Q: A histidine sits in a loop of this target, at a site otherwise made largely of helices. What is the protein, and how does the minibinder meet it?

The target sequence is: MATTVKKGNHYKLSLEQLSVLKEEKRDDNTLELEFSNHDELFEIVEKVKSKKLFNSEEESTEFALGLKLFTEVMLRNKKHPLFEDLRPHIVDFMKKLKSS

The starting binder is: SKREKEIEKQDYKYGRKTLDYLKEVQKENAKRKAKEGKAKTDLEYYLTEKELIKVARKYIKKLARKYGLSKEVVKILMERVKDLVLAAELSPDL

In silico complex, binder last:
Amino acid sequence: MATTVKKGNHYKLSLEQLSVLKEEKRDDNTLELEFSNHDELFEIVEKVKSKKLFNSEEESTEFALGLKLFTEVMLRNKKHPLFEDLRPHIVDFMKKLKSS
Amino acid sequence: SKREKEIEKQDYKYGRKTLDYLKEVQKENAKRKAKEGKAKTDLEYYLTEKELIKVARKYIKKLARKYGLSKEVVKILMERVKDLVLAAELSPDL
């Protein structure tokens, strides 16, 4: 039976390689990923930009998206041993970010 | 089944309301701490996991009374209170 309980905010990410450091040829240069998040990500990006933490809005966007993609995977996999020691530090990091 | 879908729908709806409430409580706590000038570290602006669990459970009981939630829905929400708290803690949203 299909469940609708898992639908949060749903997105598609497209990553296209524009250049390479070593000038190696690639047969594919794109990655597409569908994912969801319990937060609305465009609102998060705008809030992080408004904090003026970094040198550019692009850097704030990279930070916000990376943070939310990472933490959503951590939220879905709370018992995974990879996250056991890290989780409380990430929670503390989020508190620092909110107060910034 | 029709019953199972209704329970899933209510779990999602009221889980979301609880999550949003926890985020609001944290925002208000941070405003109060800033106004009082008592927080010595960034961590002191915000409620702990244990405090949020208590807030979430109390709020779920309030929702149950207000909206007539079944014992099954309340049990499911209570079982995932820690998940809702963690989701709130991982939101950088103020």
């Amino acid at each position: 039976m299909a469940t609708t309980v898992k639908k949060g905010n749903h997105y598609k990410l497209s990553l296209e390689q524009l250049s390479v450091l070593k000038e190696e040829k690639r047969d594919d240069n794109t990655l597409e990923l569908e994912f969801s998040n319990h937060d609305e990500l465009f609102e998060i990006v705008e809030k992080v930009k408004s904090k003026k933490l970094f040198n550019s809005e692009e850097e704030s966007t990279e930070f916000a998206l990376g943070l939310k993609l990472f933490t959503e995977v951590m939220l879905r996999n709370k018992k995974h041993p990879l996250f056991e020691d890290l989780r409380p530090h990430i929670v503390d990091f989020m508190k620092k970010l909110k107060s910034s | 089944s029709k019953r199972e879908k209704e329970i899933e729908k209510q779990d999602y709806k009221y889980g979301r309301k609880t999550l949003d409430y926890l985020k609001e409580v944290q925002k208000e706590n941070a405003k109060r701490k800033a106004k009082e000038g008592k927080a010595k570290t960034d961590l002191e602006y915000y409620l702990t996991e244990k405090e949020l669990i208590k807030v979430a459970r109390k709020y779920i009981k309030k929702l149950a009374r207000k909206y007539g939630l079944s014992k099954e829905v309340v049990k499911i929400l209570m079982e995932r209170v820690k998940d809702l708290v963690l989701a709130a803690e991982l939101s950088p949203d103020l």

A: The target is a DUF3861 domain-containing protein from Bacteroidota. All structures and effects on binding here are computed, not measured. That histidine, His38, forms hydrogen bonds with the binder's Arg16, Ala87 and Ser91. The binder's third helix and tail lie against a hydrophobic target surface that includes Met74, Leu75 and Met94, while a binder loop meets the target's lysine-rich C-terminal end. Each mutant is compared with the parent, the best design so far.

Q: In that binder loop, Asp42 touches target Lys96 and hydrogen-bonds to target Ser99. What does Asp42Ser do?

A: It ranks about level with the parent, which stays. Serine keeps the Lys96 contact but loses Ser99, and binder Ser91 loses its bond to target His38. Neither hydrogen bond seems decisive here.

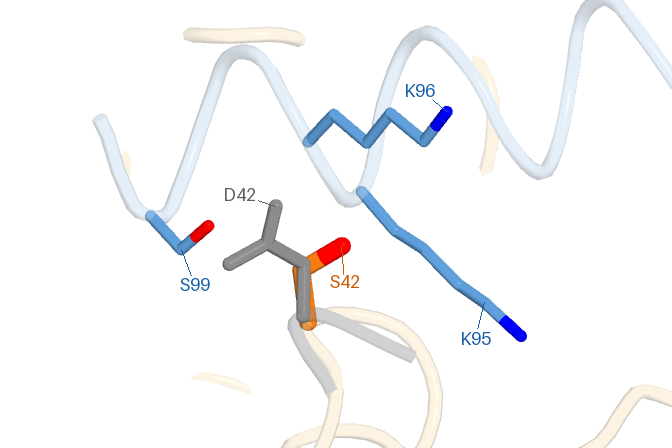
Asp42Ser, with the old side chain gray, the new one orange, and target Lys95, Lys96 and Ser99 blue. Throughout, dashed lines are the polar contacts of just the one model drawn; the discussion ignores those that don't recur across predictions.

Q: Leu94, at the binder's tip, rests against target Lys98. What about Leu94Asn?

A: This change is expected to enhance affinity and is carried forward. Asparagine hydrogen-bonds to Lys98, so a polar group probably suits that lysine better. Nearby, binder Asp93 now touches target Ile44, though it also approaches the like charge of target Asp39.

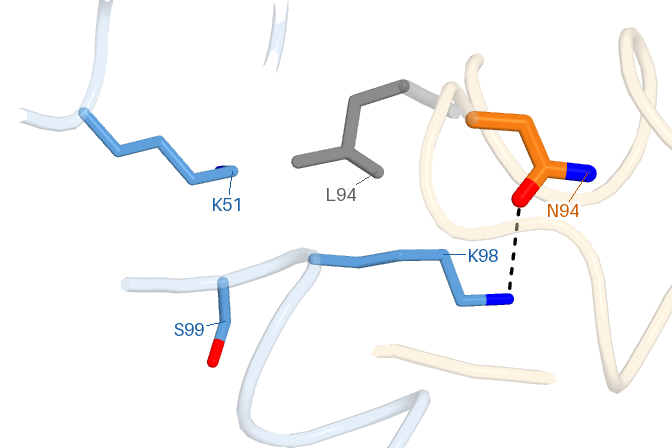
Leu94Asn beside target Lys51, Lys98 and Ser99.

Q: The binder's Leu43 lies against target Asp92 and Lys95. How does Leu43Met fare?

A: The predicted effect is neutral, so leucine stays. Methionine touches the same two residues, suggesting that a similarly sized hydrophobic side chain can do the same job.

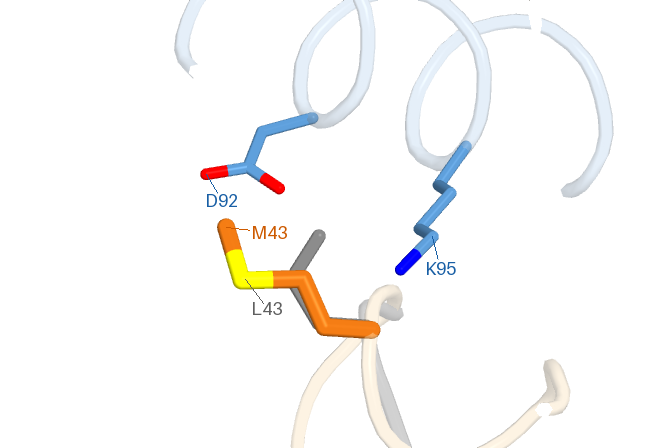
Leu43Met with target Asp92 and Lys95.

Q: In the binder's third helix, Asp83 forms a salt bridge with target Lys78. What happens with Asp83Tyr?

A: The ranking hardly moves, and the parent stands. Tyrosine gives up the salt bridge and leans on target Leu75, so the new hydrophobic contact may offset the lost charge pair.

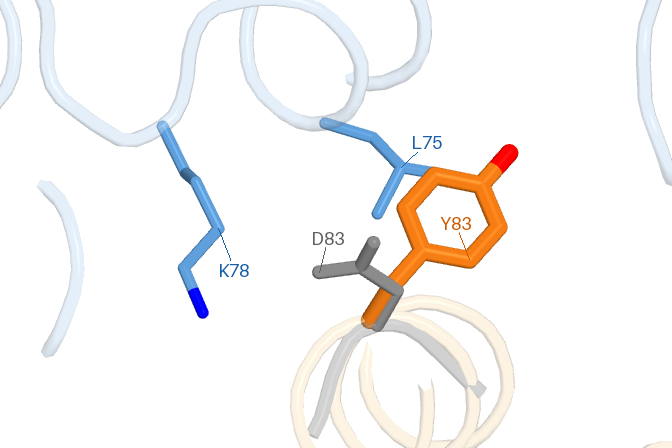
Asp83Tyr near target Leu75 and Lys78.

Q: One turn along, Leu86 contacts target Leu75, Lys78 and Arg87. And Leu86Val?

A: That mutant ranks lower and is set aside. Its placement on the target is too uncertain to describe contacts. Valine is shorter and less comfortable in a helix, either of which might explain the loss.

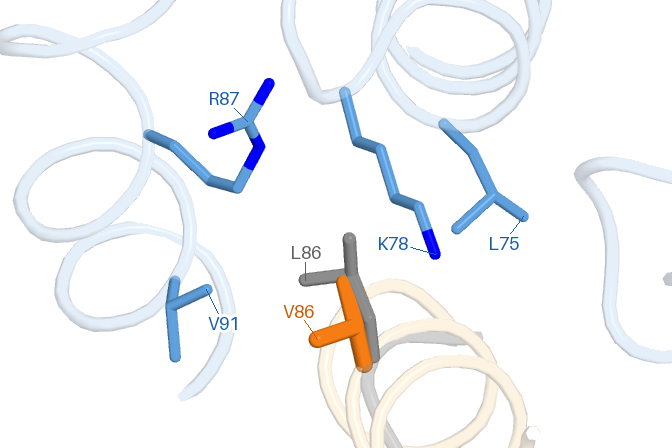
Leu86Val among target Leu75, Lys78, Arg87 and Val91.

Q: Binder Asp42 still touches target Lys96 and bonds to Ser99 on the same target helix. What does Asp42Val give?

A: The predicted effect is positive, making this the new parent. Valine sits against Ser99 without a hydrogen bond, and binder Asn94 adds packing against target Lys98. Since serine also removes the charge but brings no benefit, the gain plausibly comes from valine's nonpolar, branched shape.

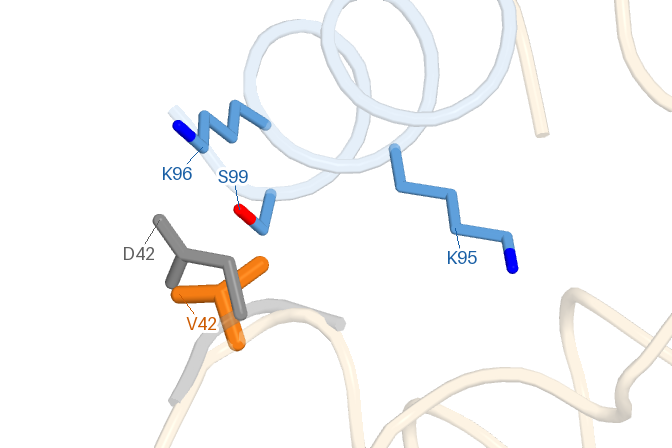
Asp42Val alongside target Lys95, Lys96 and Ser99.

Q: In the same binder loop, Tyr46 lies against target Lys95 and Lys98. How does Tyr46Gln compare?

A: It is expected to reduce affinity sharply, so tyrosine remains. No reliable bound arrangement emerges for the mutant. An aromatic ring offers a broad face to the hydrocarbon stems of lysines, and glutamine probably cannot replace it.

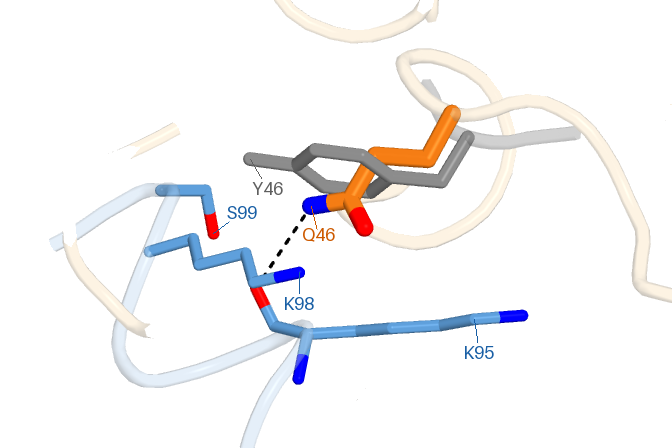
Tyr46Gln with target Lys95, Lys98 and Ser99.

Q: Binder Ala87 touches target His38 and Leu75, and its backbone bonds to the histidine. What about Ala87Leu?

A: The predicted effect is negative, and alanine is retained. Leucine touches both residues but loses the backbone bond. Binder Leu90 also loses its contacts with target Lys68 and Thr71. Although new bonds form to target Lys98, the extra bulk appears to shift the helix into a poorer fit.

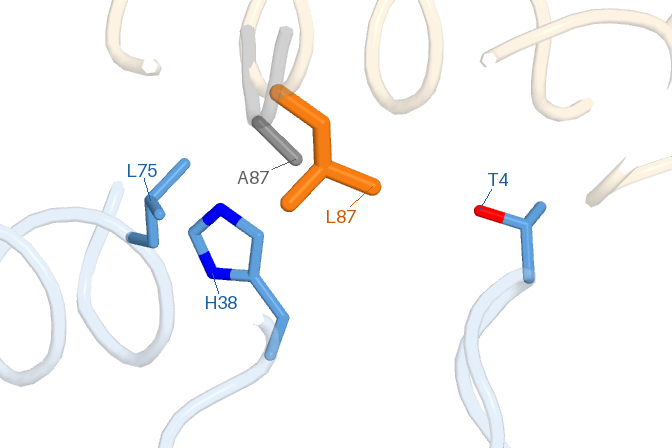
Ala87Leu near target Thr4, His38 and Leu75.

Q: The parent's Leu90 rests on target Thr71 and Met74, with a backbone bond to target Lys68. What does Leu90Tyr do?

A: It ranks lower and is not kept. Tyrosine preserves those contacts and also reaches target Leu75 and Ile90, but binder Leu86 loses target Arg87, and binder Ala87 loses Leu75. The larger ring may gain its contacts at its neighbours' expense.

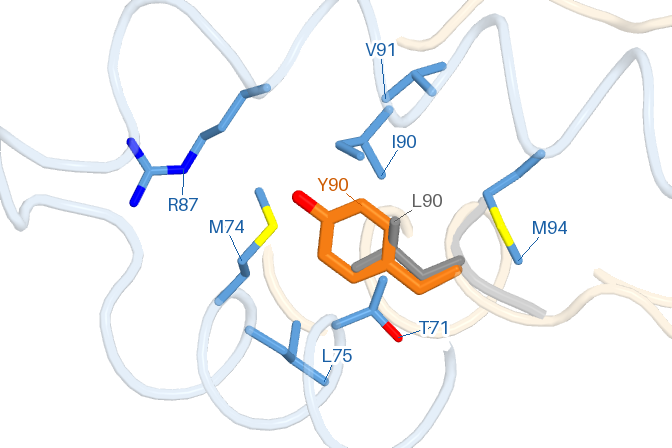
Leu90Tyr among target residues including Thr71, Met74, Leu75 and Ile90.

Q: Over in the binder's first helix, Tyr12 touches target Lys7 in the current parent. And Tyr12Glu?

A: Predicted affinity is essentially unchanged, so the parent stays. Glutamate still touches Lys7 but forms no salt bridge. This contact apparently does not require a ring.

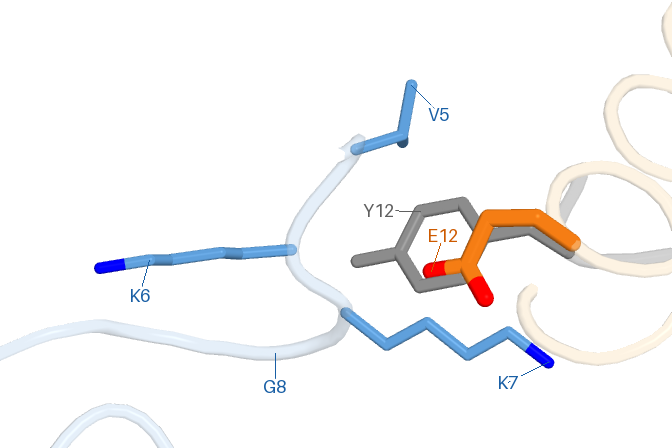
Tyr12Glu beside target Val5, Lys6, Lys7 and Gly8.

Q: Lys82, in the binder's third helix, has no consistent contact with the target. How does Lys82Glu fare?

A: It ranks higher and becomes the parent. Glutamate forms a salt bridge with target Lys78. The likely benefit is that an attractive charge replaces a repulsive one near that lysine.

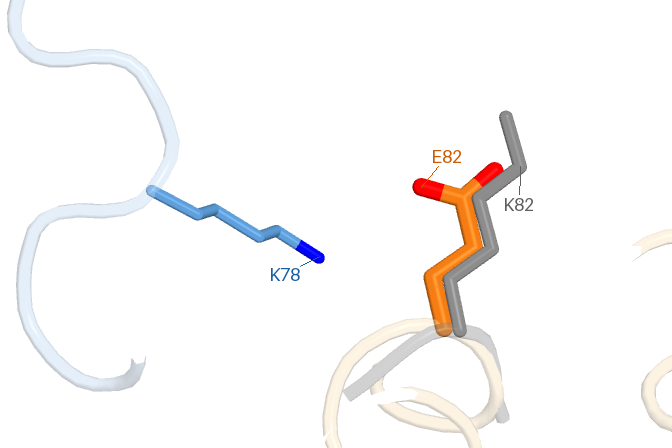
Lys82Glu with target Lys78.

Q: Arg80, in the same helix, also lacks a steady partner on the target. What happens with Arg80Asn?

A: Enhanced affinity is expected, and the change is kept. Asparagine touches target Ala2, while binder Asp11 and Tyr12 gain hydrogen bonds to target Thr3 and Thr4, respectively. A smaller, neutral, polar side chain may let the target's N-terminus settle against the binder.

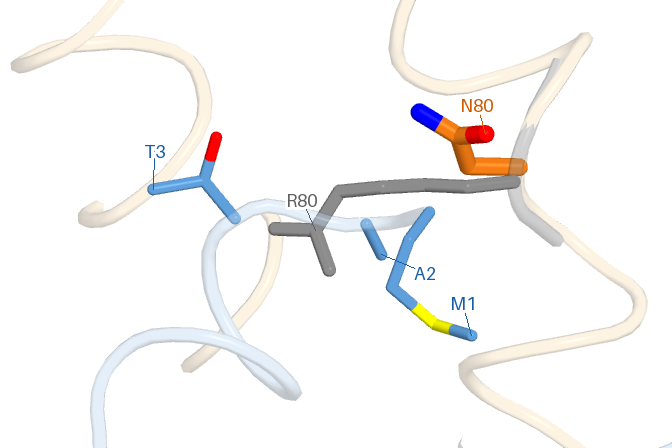
Arg80Asn near target Met1, Ala2 and Thr3.

Q: Binder Glu89 lies against target Val91. What is the prediction for Glu89Val?

A: The effect is predicted to be negative, so glutamate stays. Valine still touches Val91, and binder Glu49 gains a salt bridge with target Arg87. However, binder Ala87 loses target Leu75, and binder Ser91 loses its bond to target His38. Valine's branching may disturb the end of the helix.

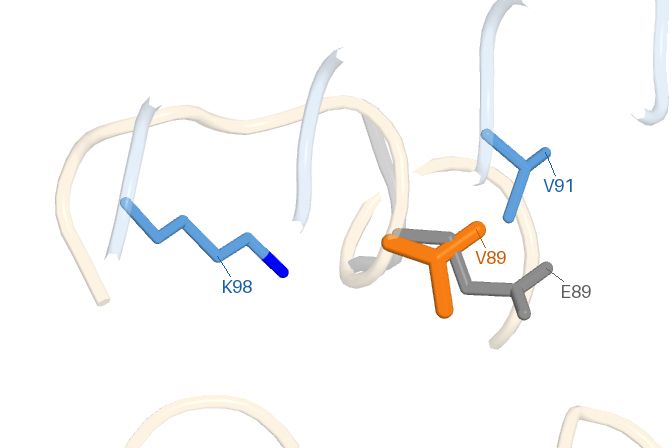
Glu89Val with target Val91 and Lys98.

Q: In the binder's tail, Ser91 hydrogen-bonds to target His38 and Asp39. What about Ser91Thr?

A: It ranks about the same and is not adopted. Threonine keeps only the Asp39 bond, while binder Asp93 trades its proximity to Asp39 for a salt bridge with target Lys47. Gains and losses along the tail seem to cancel.

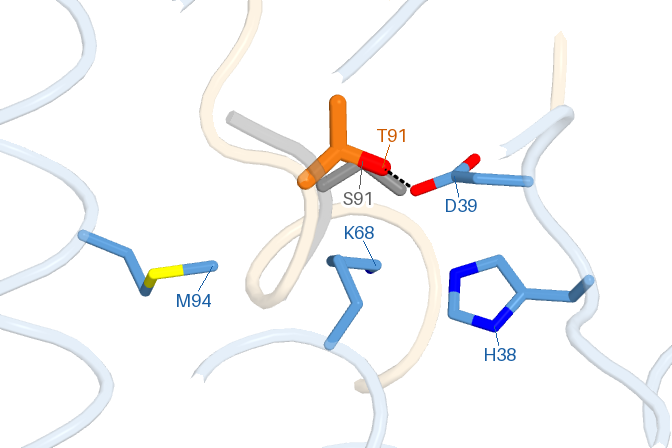
Ser91Thr among target His38, Asp39, Lys68 and Met94.

Q: Leu84, in the binder's third helix, contacts target Ala2 and Thr4. How does Leu84Val compare?

A: Little difference is predicted, and leucine remains. Valine only grazes Ala2, but binder Asp11 adds contacts with target Thr3, which may compensate.

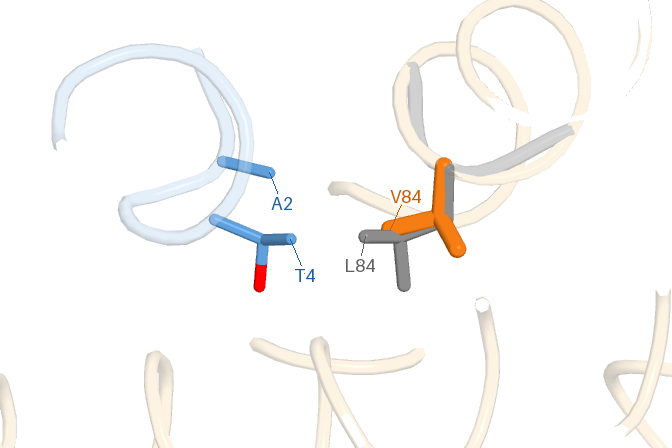
Leu84Val beside target Ala2 and Thr4.

Q: Binder Ala87 still sits against target His38 and Leu75, with its backbone bond to the histidine. What does Ala87Tyr do?

A: This mutant ranks far lower and is dropped. Tyrosine touches both residues and target Val5, but the backbone bond disappears, and binder Tyr12 and Arg16 lose their bonds to target Thr4. Together with the leucine result, this suggests there is little room at this position.

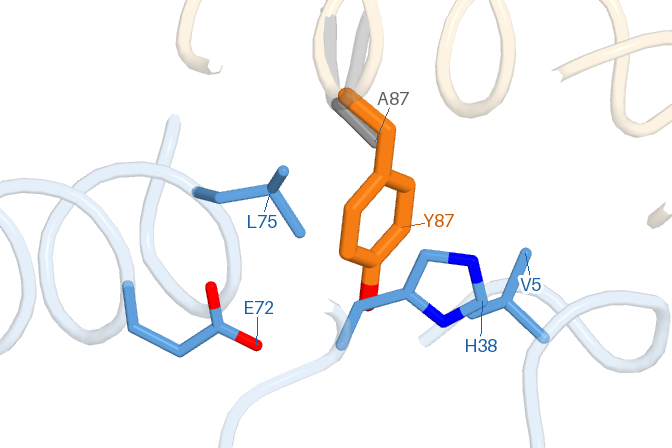
Ala87Tyr among target Val5, His38, Glu72 and Leu75.

Q: Back in the binder loop, Leu43 now touches target Asp92, Lys95 and Lys96. And Leu43Asn?

A: It is expected to reduce affinity, so the parent stands. Asparagine hydrogen-bonds to Lys95 but loses the packing, and binder Val42 shifts from target Ser99 to Lys95. Given that methionine is tolerated, nonpolar bulk seems more useful here than a hydrogen bond.

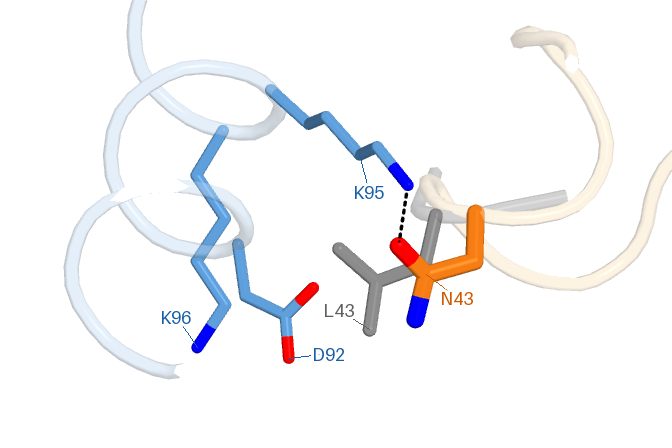
Leu43Asn with target Asp92, Lys95 and Lys96.

Q: The parent's Asn80 touches target Ala2. What happens with Asn80Val?

A: It ranks lower, and asparagine stays. Valine still touches Ala2, so the local contacts do not explain the result. Farther away, binder Ser91 and Asn94 lose their respective bonds to target His38 and Lys98, perhaps reflecting a wider shift.

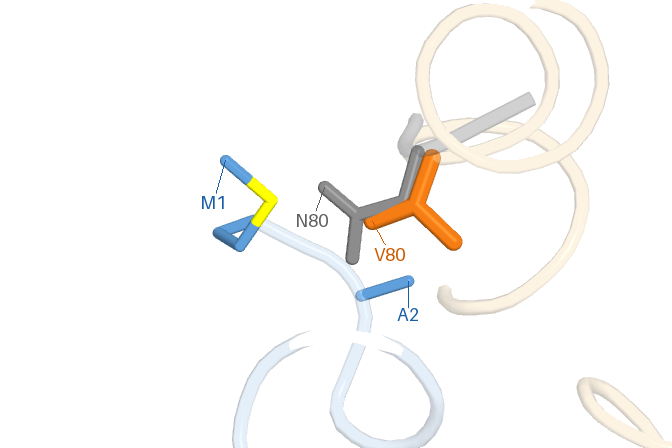
Asn80Val near target Met1 and Ala2.

Q: Which design is best overall?

A: The one carrying Asp42Val, Arg80Asn, Lys82Glu and Leu94Asn. It ranks far higher than the start, and its interface is predicted with confidence.

Its sequence is: SKREKEIEKQDYKYGRKTLDYLKEVQKENAKRKAKEGKAKTVLEYYLTEKELIKVARKYIKKLARKYGLSKEVVKILMENVEDLVLAAELSPDN

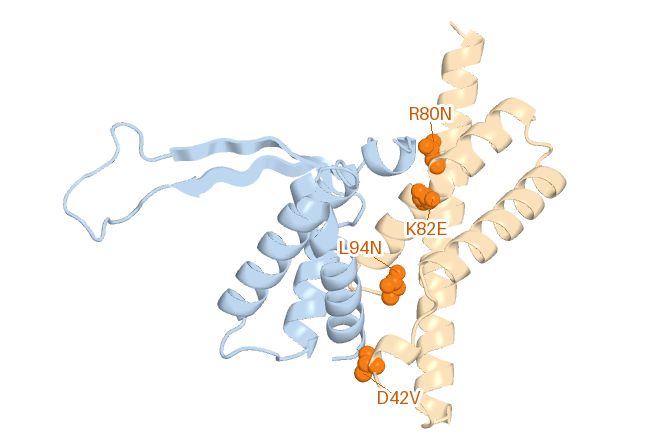
The final complex, with the target pale blue, the binder pale orange and side chains that differ from the start as orange spheres.

Q: So what does this target want from a binder?

A: The predictions favor a closely fitted helix over target His38 and Leu75, with leucine at binder positions 86 and 90 and a small alanine at 87. Just beyond it, binder Pro92 nestles against target Ile44, Met94 and Leu97, though no mutant tests its importance. Against the target's C-terminal helix, they favor valine at binder position 42, leucine or methionine at 43, and the aromatic tyrosine at 46.

Around that core, the predictions favor polar binder residues: asparagine at 80 by the target's N-terminus, glutamate at 82 for target Lys78, and asparagine at 94 for target Lys98. Serine or threonine serves at 91, and positions 12, 83 and 84 each tolerate the one change tried.

The binder changes they disfavor are extra bulk at 87 or 90, valine at 80, 86 or 89 in the third helix, and amides in place of the packing side chains at 43 and 46. The largest predicted costs come from removing the ring at 46 and adding one at 87.